Student: The target is phthiocerol/phenolphthiocerol synthesis type-I polyketide synthase D from Archangiaceae, possibly a single domain of it: MITSDELEQWLKAMVATRTRLSPDAIDVNLPLDELGIDSMEAVALAGELETLLKRRVEPTVLWDYRTLRALSRALTGEQQAPPPSATDGMSDAEVEALLRKMTGTKS

The starting nanobody is: QVQLVESGGGLVQPGGSLRLSCAASGFTLRVFSVAWFRQAPGKEREGVSWLTRIGDGTTYVDSVKDRFTISRHNANNTVYLQMNMLKPEDTAIYYCAAAPSFARRIPPGQANYWGQGTQVTVSS

Computed backbone of the complex, before any changes:
């Protein structure tokens, strides 16, 4: 239902709220850590994504896809390439919660 | 060019009604939470009504409950605030705001998009 473009705009607004930037200042091609998103914010964002998409979103997908554009494409089915297998640089608790792939519990 | 534009304000007698519109351009409002805030002269901006994104949960401050109704009309990318039984204390500039996530009664500093405001004046 939601398009990749709609999700990308939504993600820009979410990141802008948490970083106190204008949504227009958010570069969707930058890695999330360069946008100032820490591990607590990534978990919160995953929770908001679950509410928006009405499906399970593992927080690890935010690190697997690394950018807002890649994430929005993956979550809407426009980019199905498997993410790189990496959990480096995440907190222990959030890594455990985030270790699930973007495919969630259904796929 | 992302924009929210309010309209529908004006002068009305006590007991009267107004319907405010908040139209979005440059983004799809249906995936955003929308809220109406108001600011009376000499007061801080305060929340009035909140509409959560898809699922349409509504919240009102007690002073407007049962008099104001917020609604979403996705076909024209617009949110409305129907204001009935208006009182002089409802006099204020009303602002529409949108955010990707609104918990009920979130402070105005958490909204990403704001309109310019529309004046509502209730006086005889």
């Amino acid at each position: 239902m939601i398009t990749s473009d709609e999700l990308e705009q939504w993600l820009k607004a979410m990141v802008a709220t948490r970083t106190r930037l204008s949504p227009d200042a958010i570069d969707v091609n930058l890695p999330l850590d360069e946008l100032g998103i820490d591990s607590m914010e990534a978990v919160a964002l995953a929770g908001e994504l679950e509410t928006l998409l009405k499906r399970r979103v593992e927080p690890t997908v935010l690190w697997d896809y690394r950018t807002l554009r890649a994430l929005s494409r993956a979550l809407t089915g426009e980019q199905q390439a498997p993410p790189p297998s990496a959990t480096d640089g995440m907190s222990d608790a959030e890594v455990e919660a985030l270790l699930r792939k973007m495919t969630g519990t259904k796929s | 060019q992302v924009q929210l534009v309010e309209s529908g304000g004006g002068l009305v007698q006590p007991g009267g009604s107004l319907r405010l519109s908040c139209a979005a351009s440059g983004f799809t409002l249906r995936v955003f939470s929308v809220a109406w805030f108001r600011q009376a002269p000499g007061k801080e901006r305060e929340g009035v009504s909140w509409l959560t994104r898809i699922g349409d949960g509504t919240t009102y401050v007690d002073s407007v409950k049962d008099r104001f109704t917020i609604s979403r009309h996705n076909a024209n990318n617009t949110v409305y605030l129907q204001m009935n039984m208006l009182k002089p204390e409802d006099t204020a500039i009303y602002y529409c705001a949108a955010a990707p996530s609104f918990a009920r009664r979130i402070p105005p500093g958490q909204a990403n998009y704001w309109g310019q405001g529309t004046q509502v004046t209730v006086s005889s």

Tutor: Every structure and binding outcome here is a prediction, with no measurement behind it.

Student: Numbering each chain sequentially, what do the binder substitutions Arg30Lys and Tyr113Ala do?

Tutor: The variant is predicted to bind more weakly, so the starting design remains the running best. Arg30 in CDR1 forms a salt bridge with the target's Glu6, and Tyr113 in CDR3 rests against the target's Pro23. Lysine keeps the charge but has fewer hydrogen-bonding options, while alanine lacks the ring. Either could matter, but the variant cannot be placed reliably enough to see its contacts.

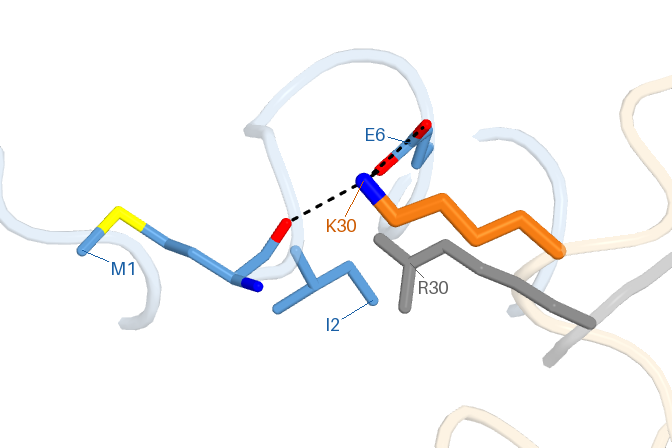
Arg30Lys near the target's Met1, Ile2 and Glu6, with the old side chain gray, the new one orange and target residues blue. Only one of the repeated predictions is pictured each time, with dashes for its possible hydrogen bonds; the text follows the consensus of the predictions, so the two can differ.

Student: What about Pro100Ala in CDR3?

Tutor: Predicted affinity rises, making this the running best. Like proline, alanine lies against the target's helical Trp10, Ala13 and Met14, with a backbone hydrogen bond to Trp10. The binder's Arg53 loses its packing on target Thr51. These contacts don't explain the gain, though removing proline's ring may let the loop settle more comfortably.

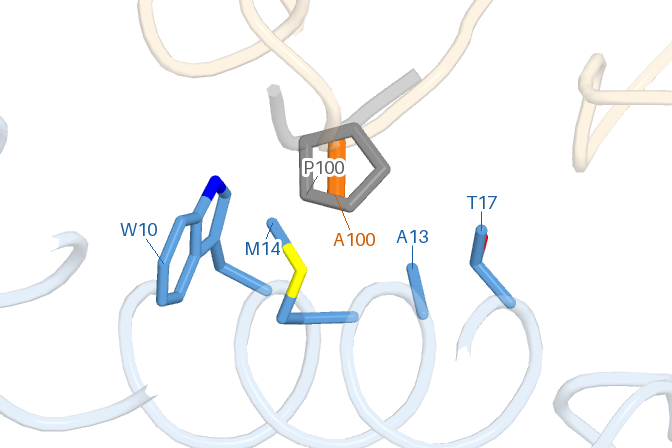
Pro100Ala beside the target's Trp10, Ala13, Met14 and Thr17.

Student: How do Ala100Gly and Ser101Glu fare together?

Tutor: Predicted affinity is about level, and neither is kept. Gly100 retains the backbone hydrogen bond but gives up alanine's packing. Whereas Ser101 only grazes the target's Met14, Glu101 packs against it and forms a salt bridge with Arg18, but also approaches the negatively charged Glu48. The binder's Phe27 gains contact with target Gln9. The gains and losses may cancel.

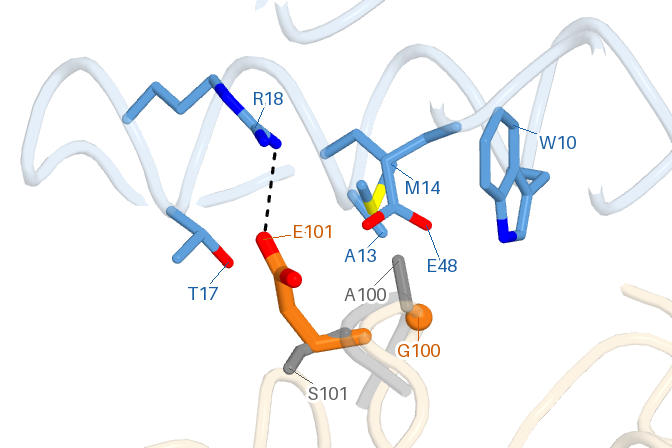
Ala100Gly and Ser101Glu with the target's Trp10, Ala13, Met14, Arg18 and Glu48.

Student: And Ala100Leu with Tyr113Phe?

Tutor: That pair is computed to be strongly unfavorable, with no dependable binding pose. Leucine may be too bulky for alanine's place against the target's Trp10, Ala13 and Met14. Phenylalanine keeps a ring that could meet Pro23 but lacks the hydroxyl. Crowding is plausible, though this step cannot separate the two effects.

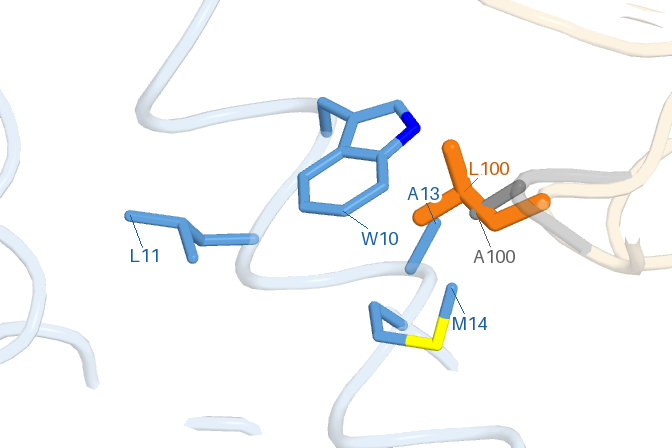
Ala100Leu, laid onto the earlier design's pose, near the target's Trp10, Leu11, Ala13 and Met14.

Student: What happens with Arg30Ile and Tyr113Leu?

Tutor: Predicted affinity falls sharply, and the pose is uncertain. In the running best, Arg30 pairs with the target's Glu6 and hydrogen-bonds to the backbone of Met1. Isoleucine's side chain can do neither. Leucine remains hydrophobic but lacks the flat face that tyrosine offers the target's Pro23. Either change could contribute.

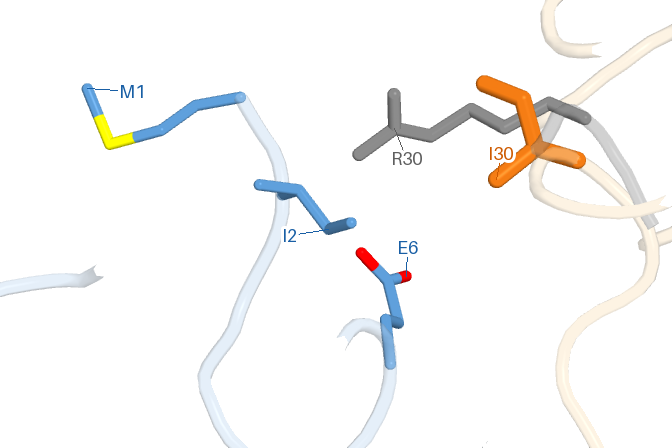
Arg30Ile near the target's Met1, Ile2 and Glu6.

Student: How about Phe32Trp and Gln110Glu?

Tutor: This variant is predicted to bind far more weakly. Phe32 in CDR1 sits against the target's Trp10 and Ala13, where a larger ring may not fit. Gln110 in CDR3 only brushes target Thr17, and glutamate adds a negative charge there. Without a trustworthy new pose, the cause stays open.

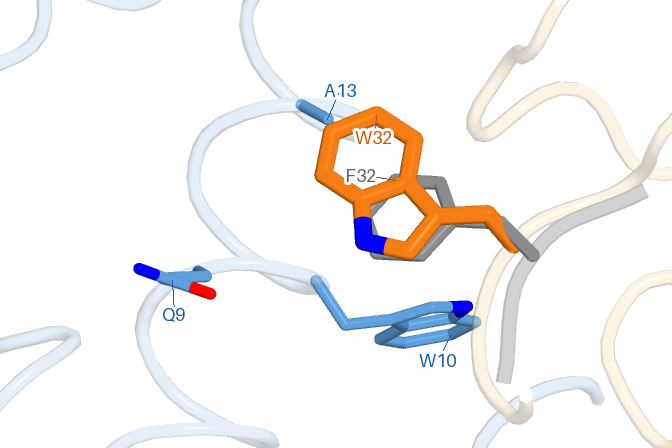
Phe32Trp beside the target's Gln9, Trp10 and Ala13.

Student: What do Thr28Ser and Phe102Leu do?

Tutor: They are computed to be favorable, and both enter the running best. Ser28 in CDR1 preserves threonine's hydrogen bond and packing with the target's Glu6, as suits a residue that keeps the hydroxyl. Leu102 in CDR3 meets target Glu48 and Thr51, just as phenylalanine does. Smaller side chains seem sufficient, but the unchanged contacts reveal neither the reason for the gain nor which substitution supplies it.

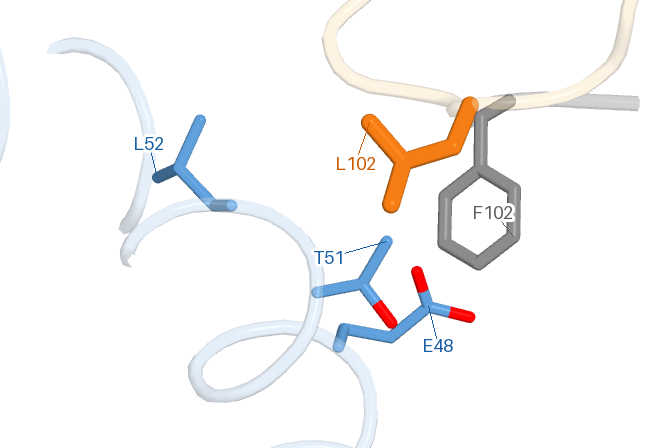
Phe102Leu beside the target's Glu48, Thr51 and Leu52.

Student: And Asn112Met by itself?

Tutor: Predicted affinity falls steeply. Asn112 in CDR3 hydrogen-bonds to the target's Thr17 and to the backbone of Ala13, while packing on Ala13 and Pro23. Methionine touches Ala16, Thr17 and Pro23 but loses the hydrogen bonds, and the binder's Val31 loses contact with target Glu6. Since this substitution comes alone, it suggests that hydrophobic packing cannot replace the amide's polar contacts with this helix.

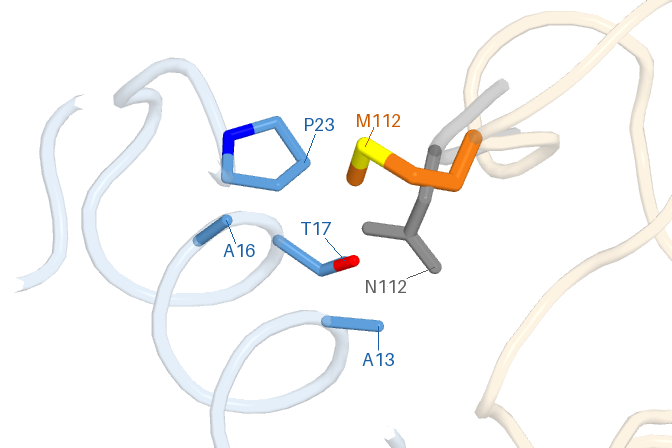
Asn112Met among the target's Ala13, Ala16, Thr17 and Pro23.

Student: What about Arg30Gln with Tyr113His?

Tutor: The pair is computed to be very unfavorable, and no reliable placement emerges. Glutamine can hydrogen-bond but cannot reproduce arginine's salt bridge with the target's Glu6. Histidine offers target Pro23 a smaller, more polar ring. As in the earlier pairings, Arg30 and Tyr113 change together, so their contributions remain entangled.

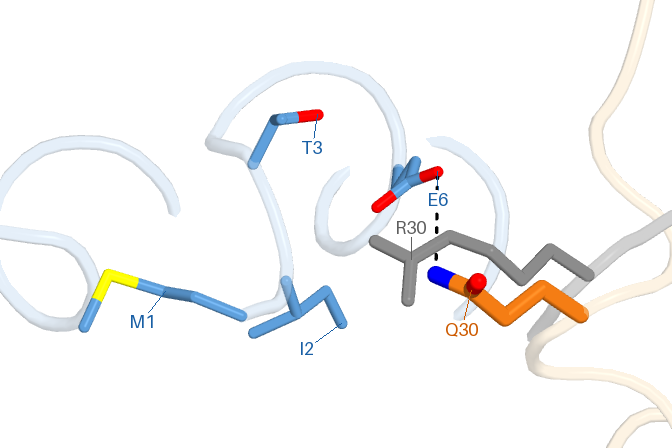
Arg30Gln near the target's Met1, Ile2, Thr3 and Glu6.

Student: How do Phe32Leu and Leu102Ile compare with the running best?

Tutor: The variant is predicted to bind much more weakly. Phe32 packs against the target's Gln9, Trp10 and Ala13, whereas leucine only skims them. Ile102 keeps leucine's contacts with target Glu48 and Thr51. That points toward the lost aromatic packing, although isoleucine's different branching may also carry a cost.

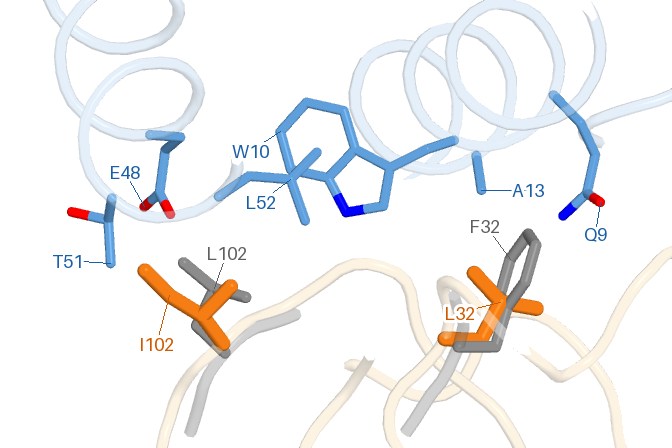
Phe32Leu and Leu102Ile with the target's Gln9, Trp10, Ala13, Glu48, Thr51 and Leu52.

Student: And Arg53Phe with Asn112Lys?

Tutor: There is a large fall in predicted affinity, leaving the pose unresolved. Arg53 in CDR2 now just packs against the target's Leu52, and whether phenylalanine does so is unknown. Lysine replaces Asn112's compact amide with a long, charged chain, probably ill-suited to bonding with target Ala13 and Thr17. That fits the methionine result, without clearing Phe53.

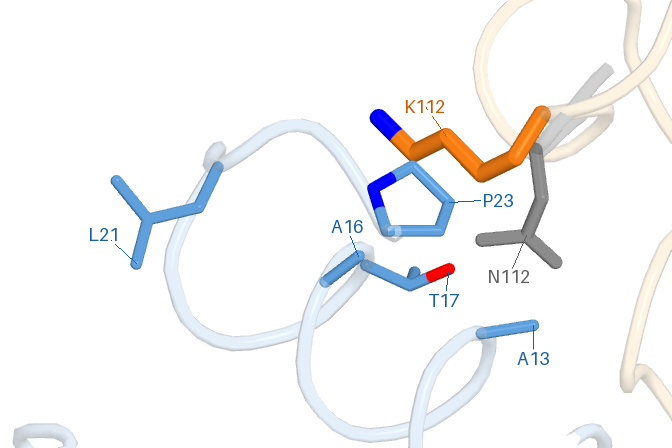
Asn112Lys near the target's Ala13, Ala16, Thr17, Leu21 and Pro23.

Student: What does Thr52Leu in the binder's CDR2 do?

Tutor: Predicted affinity is essentially unchanged, so the running best keeps threonine. Neither side chain makes lasting contact with the target. The binder's Val31 trades contact with target Glu6 for target Leu52, apparently with little net effect.

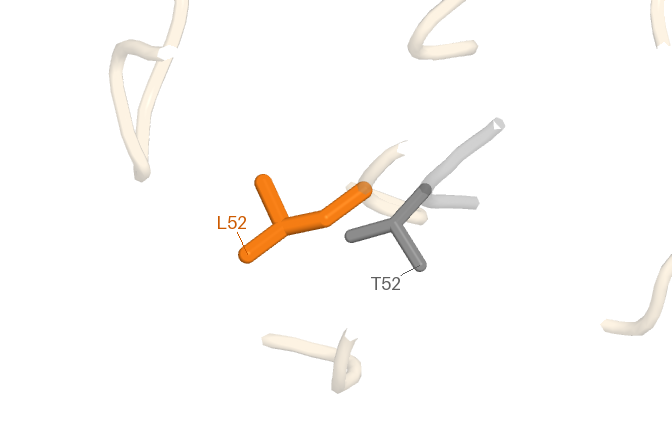
Thr52Leu in the binder, with no target residue near enough to be drawn.

Student: What about Gly26Val and Phe32Asp?

Tutor: Together they are computed to be highly unfavorable, with no credible pose. Aspartate puts a small, charged group where Phe32 covers the target's Gln9, Trp10 and Ala13, probably a poor match for that largely nonpolar patch. Gly26 has no stable target contact, but valine could restrict the CDR1 backbone and add to the loss.

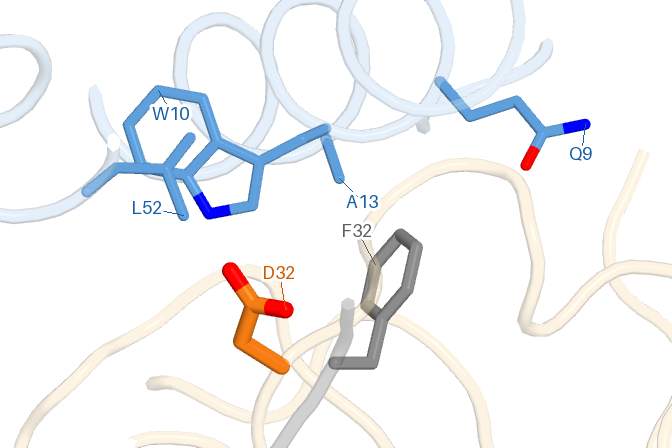
Phe32Asp, laid onto the earlier design's pose, near the target's Gln9, Trp10, Ala13 and Leu52.

Student: How do Ser101Leu and Ala111Met fare?

Tutor: This variant is predicted to bind more tightly and becomes the running best. Serine hardly reaches the target's Met14, while leucine packs against both Met14 and Thr17, without bringing a negative charge near Glu48 as glutamate does. Position 111 in CDR3 makes no sustained target contact with either residue. The added packing is a likely explanation, though Met111 could act indirectly.

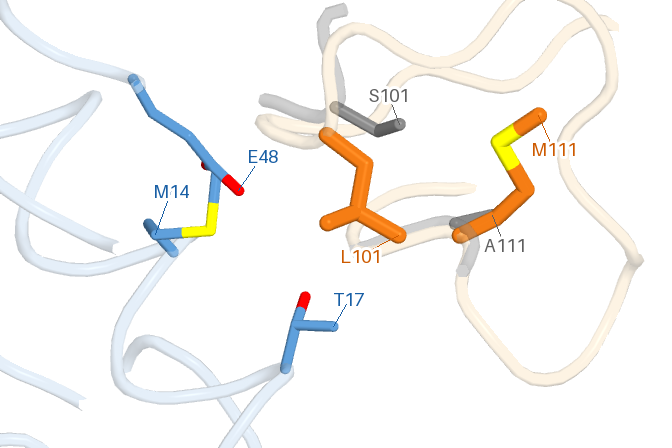
Ser101Leu and Ala111Met with the target's Met14, Thr17 and Glu48.

Student: And Phe32Leu with Asn112Tyr?

Tutor: Predicted affinity falls a long way, and the variant's placement is unreliable. Leucine again removes the ring lying against the target's Trp10 and Ala13. Tyrosine can hydrogen-bond, but its hydroxyl sits at the end of a bulky ring, probably too far out to mimic Asn112 at target Ala13 and Thr17. Both explanations agree with earlier steps.

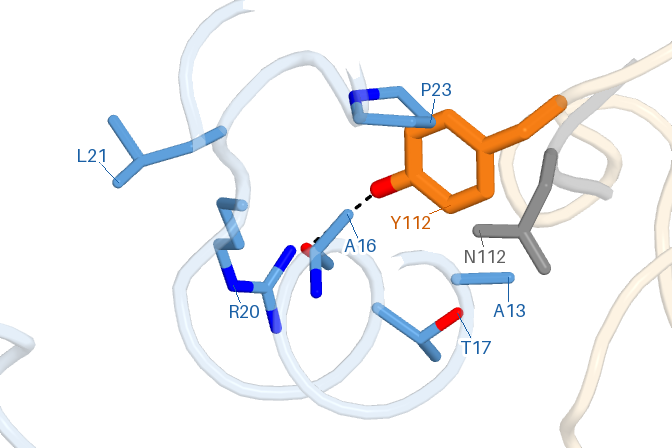
Asn112Tyr near the target's Ala13, Ala16, Thr17, Arg20, Leu21 and Pro23.

Student: What happens with Arg53Pro and Pro107Ala?

Tutor: Predicted affinity rises, and both join the running best. Arg53 starts out with a salt bridge to the target's Glu48, but by now has no persistent target contact. Neither does Pro53, nor either residue at position 107. Adding proline to CDR2 and removing one from CDR3 may alter the loops' shapes, but the contacts offer no explanation.

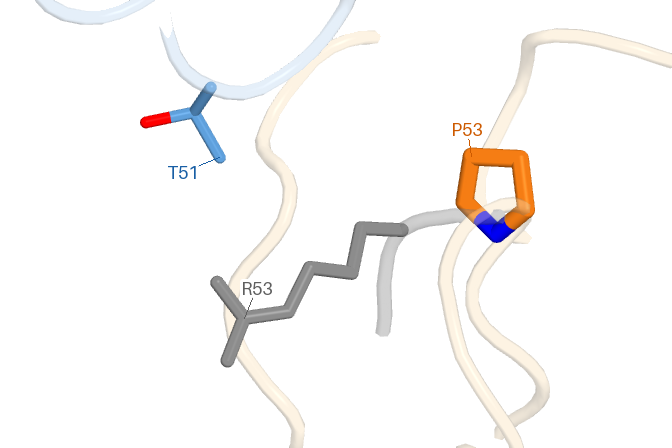
Arg53Pro near the target's Thr51.

Student: Which design is best overall?

Tutor: The one from that step, which is predicted to bind far more tightly than the start and has a confidently modelled interface. It carries Thr28Ser, Arg53Pro, Pro100Ala, Ser101Leu, Phe102Leu, Pro107Ala and Ala111Met.

Its sequence is: QVQLVESGGGLVQPGGSLRLSCAASGFSLRVFSVAWFRQAPGKEREGVSWLTPIGDGTTYVDSVKDRFTISRHNANNTVYLQMNMLKPEDTAIYYCAAAALLARRIAPGQMNYWGQGTQVTVSS

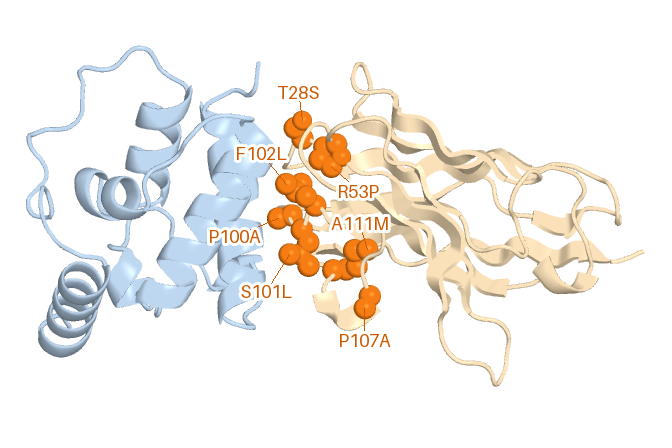
The whole final complex, with the target pale blue, the binder pale orange and side chains that differ from the start as orange spheres.

Student: So what does this target want from a binder?

Tutor: The predictions favor CDR1 and CDR3 fitting closely along the target's helical stretch from Glu6 to Thr17. In CDR1, that means a small hydroxyl residue at 28 and arginine at 30 for target Glu6, valine at 31 against Ile2, Glu6 and Trp10, and phenylalanine at 32 over Gln9, Trp10 and Ala13.

In CDR3, they favor alanine at 100 against the target's Trp10, Ala13 and Met14, leucine at 101 for Met14 and Thr17, and leucine at 102 for Thr51 and Leu52. Asparagine at 112 supplies hydrogen bonds to Ala13 and Thr17, and tyrosine at 113 covers Pro23. The starting salt bridge from binder position 53 appears dispensable.

The clearest thing to avoid is trading Asn112's amide for hydrophobic bulk. The predictions also disfavor variants that put leucine at 100 or replace Arg30, Phe32 or Tyr113, though those warnings all come from paired substitutions.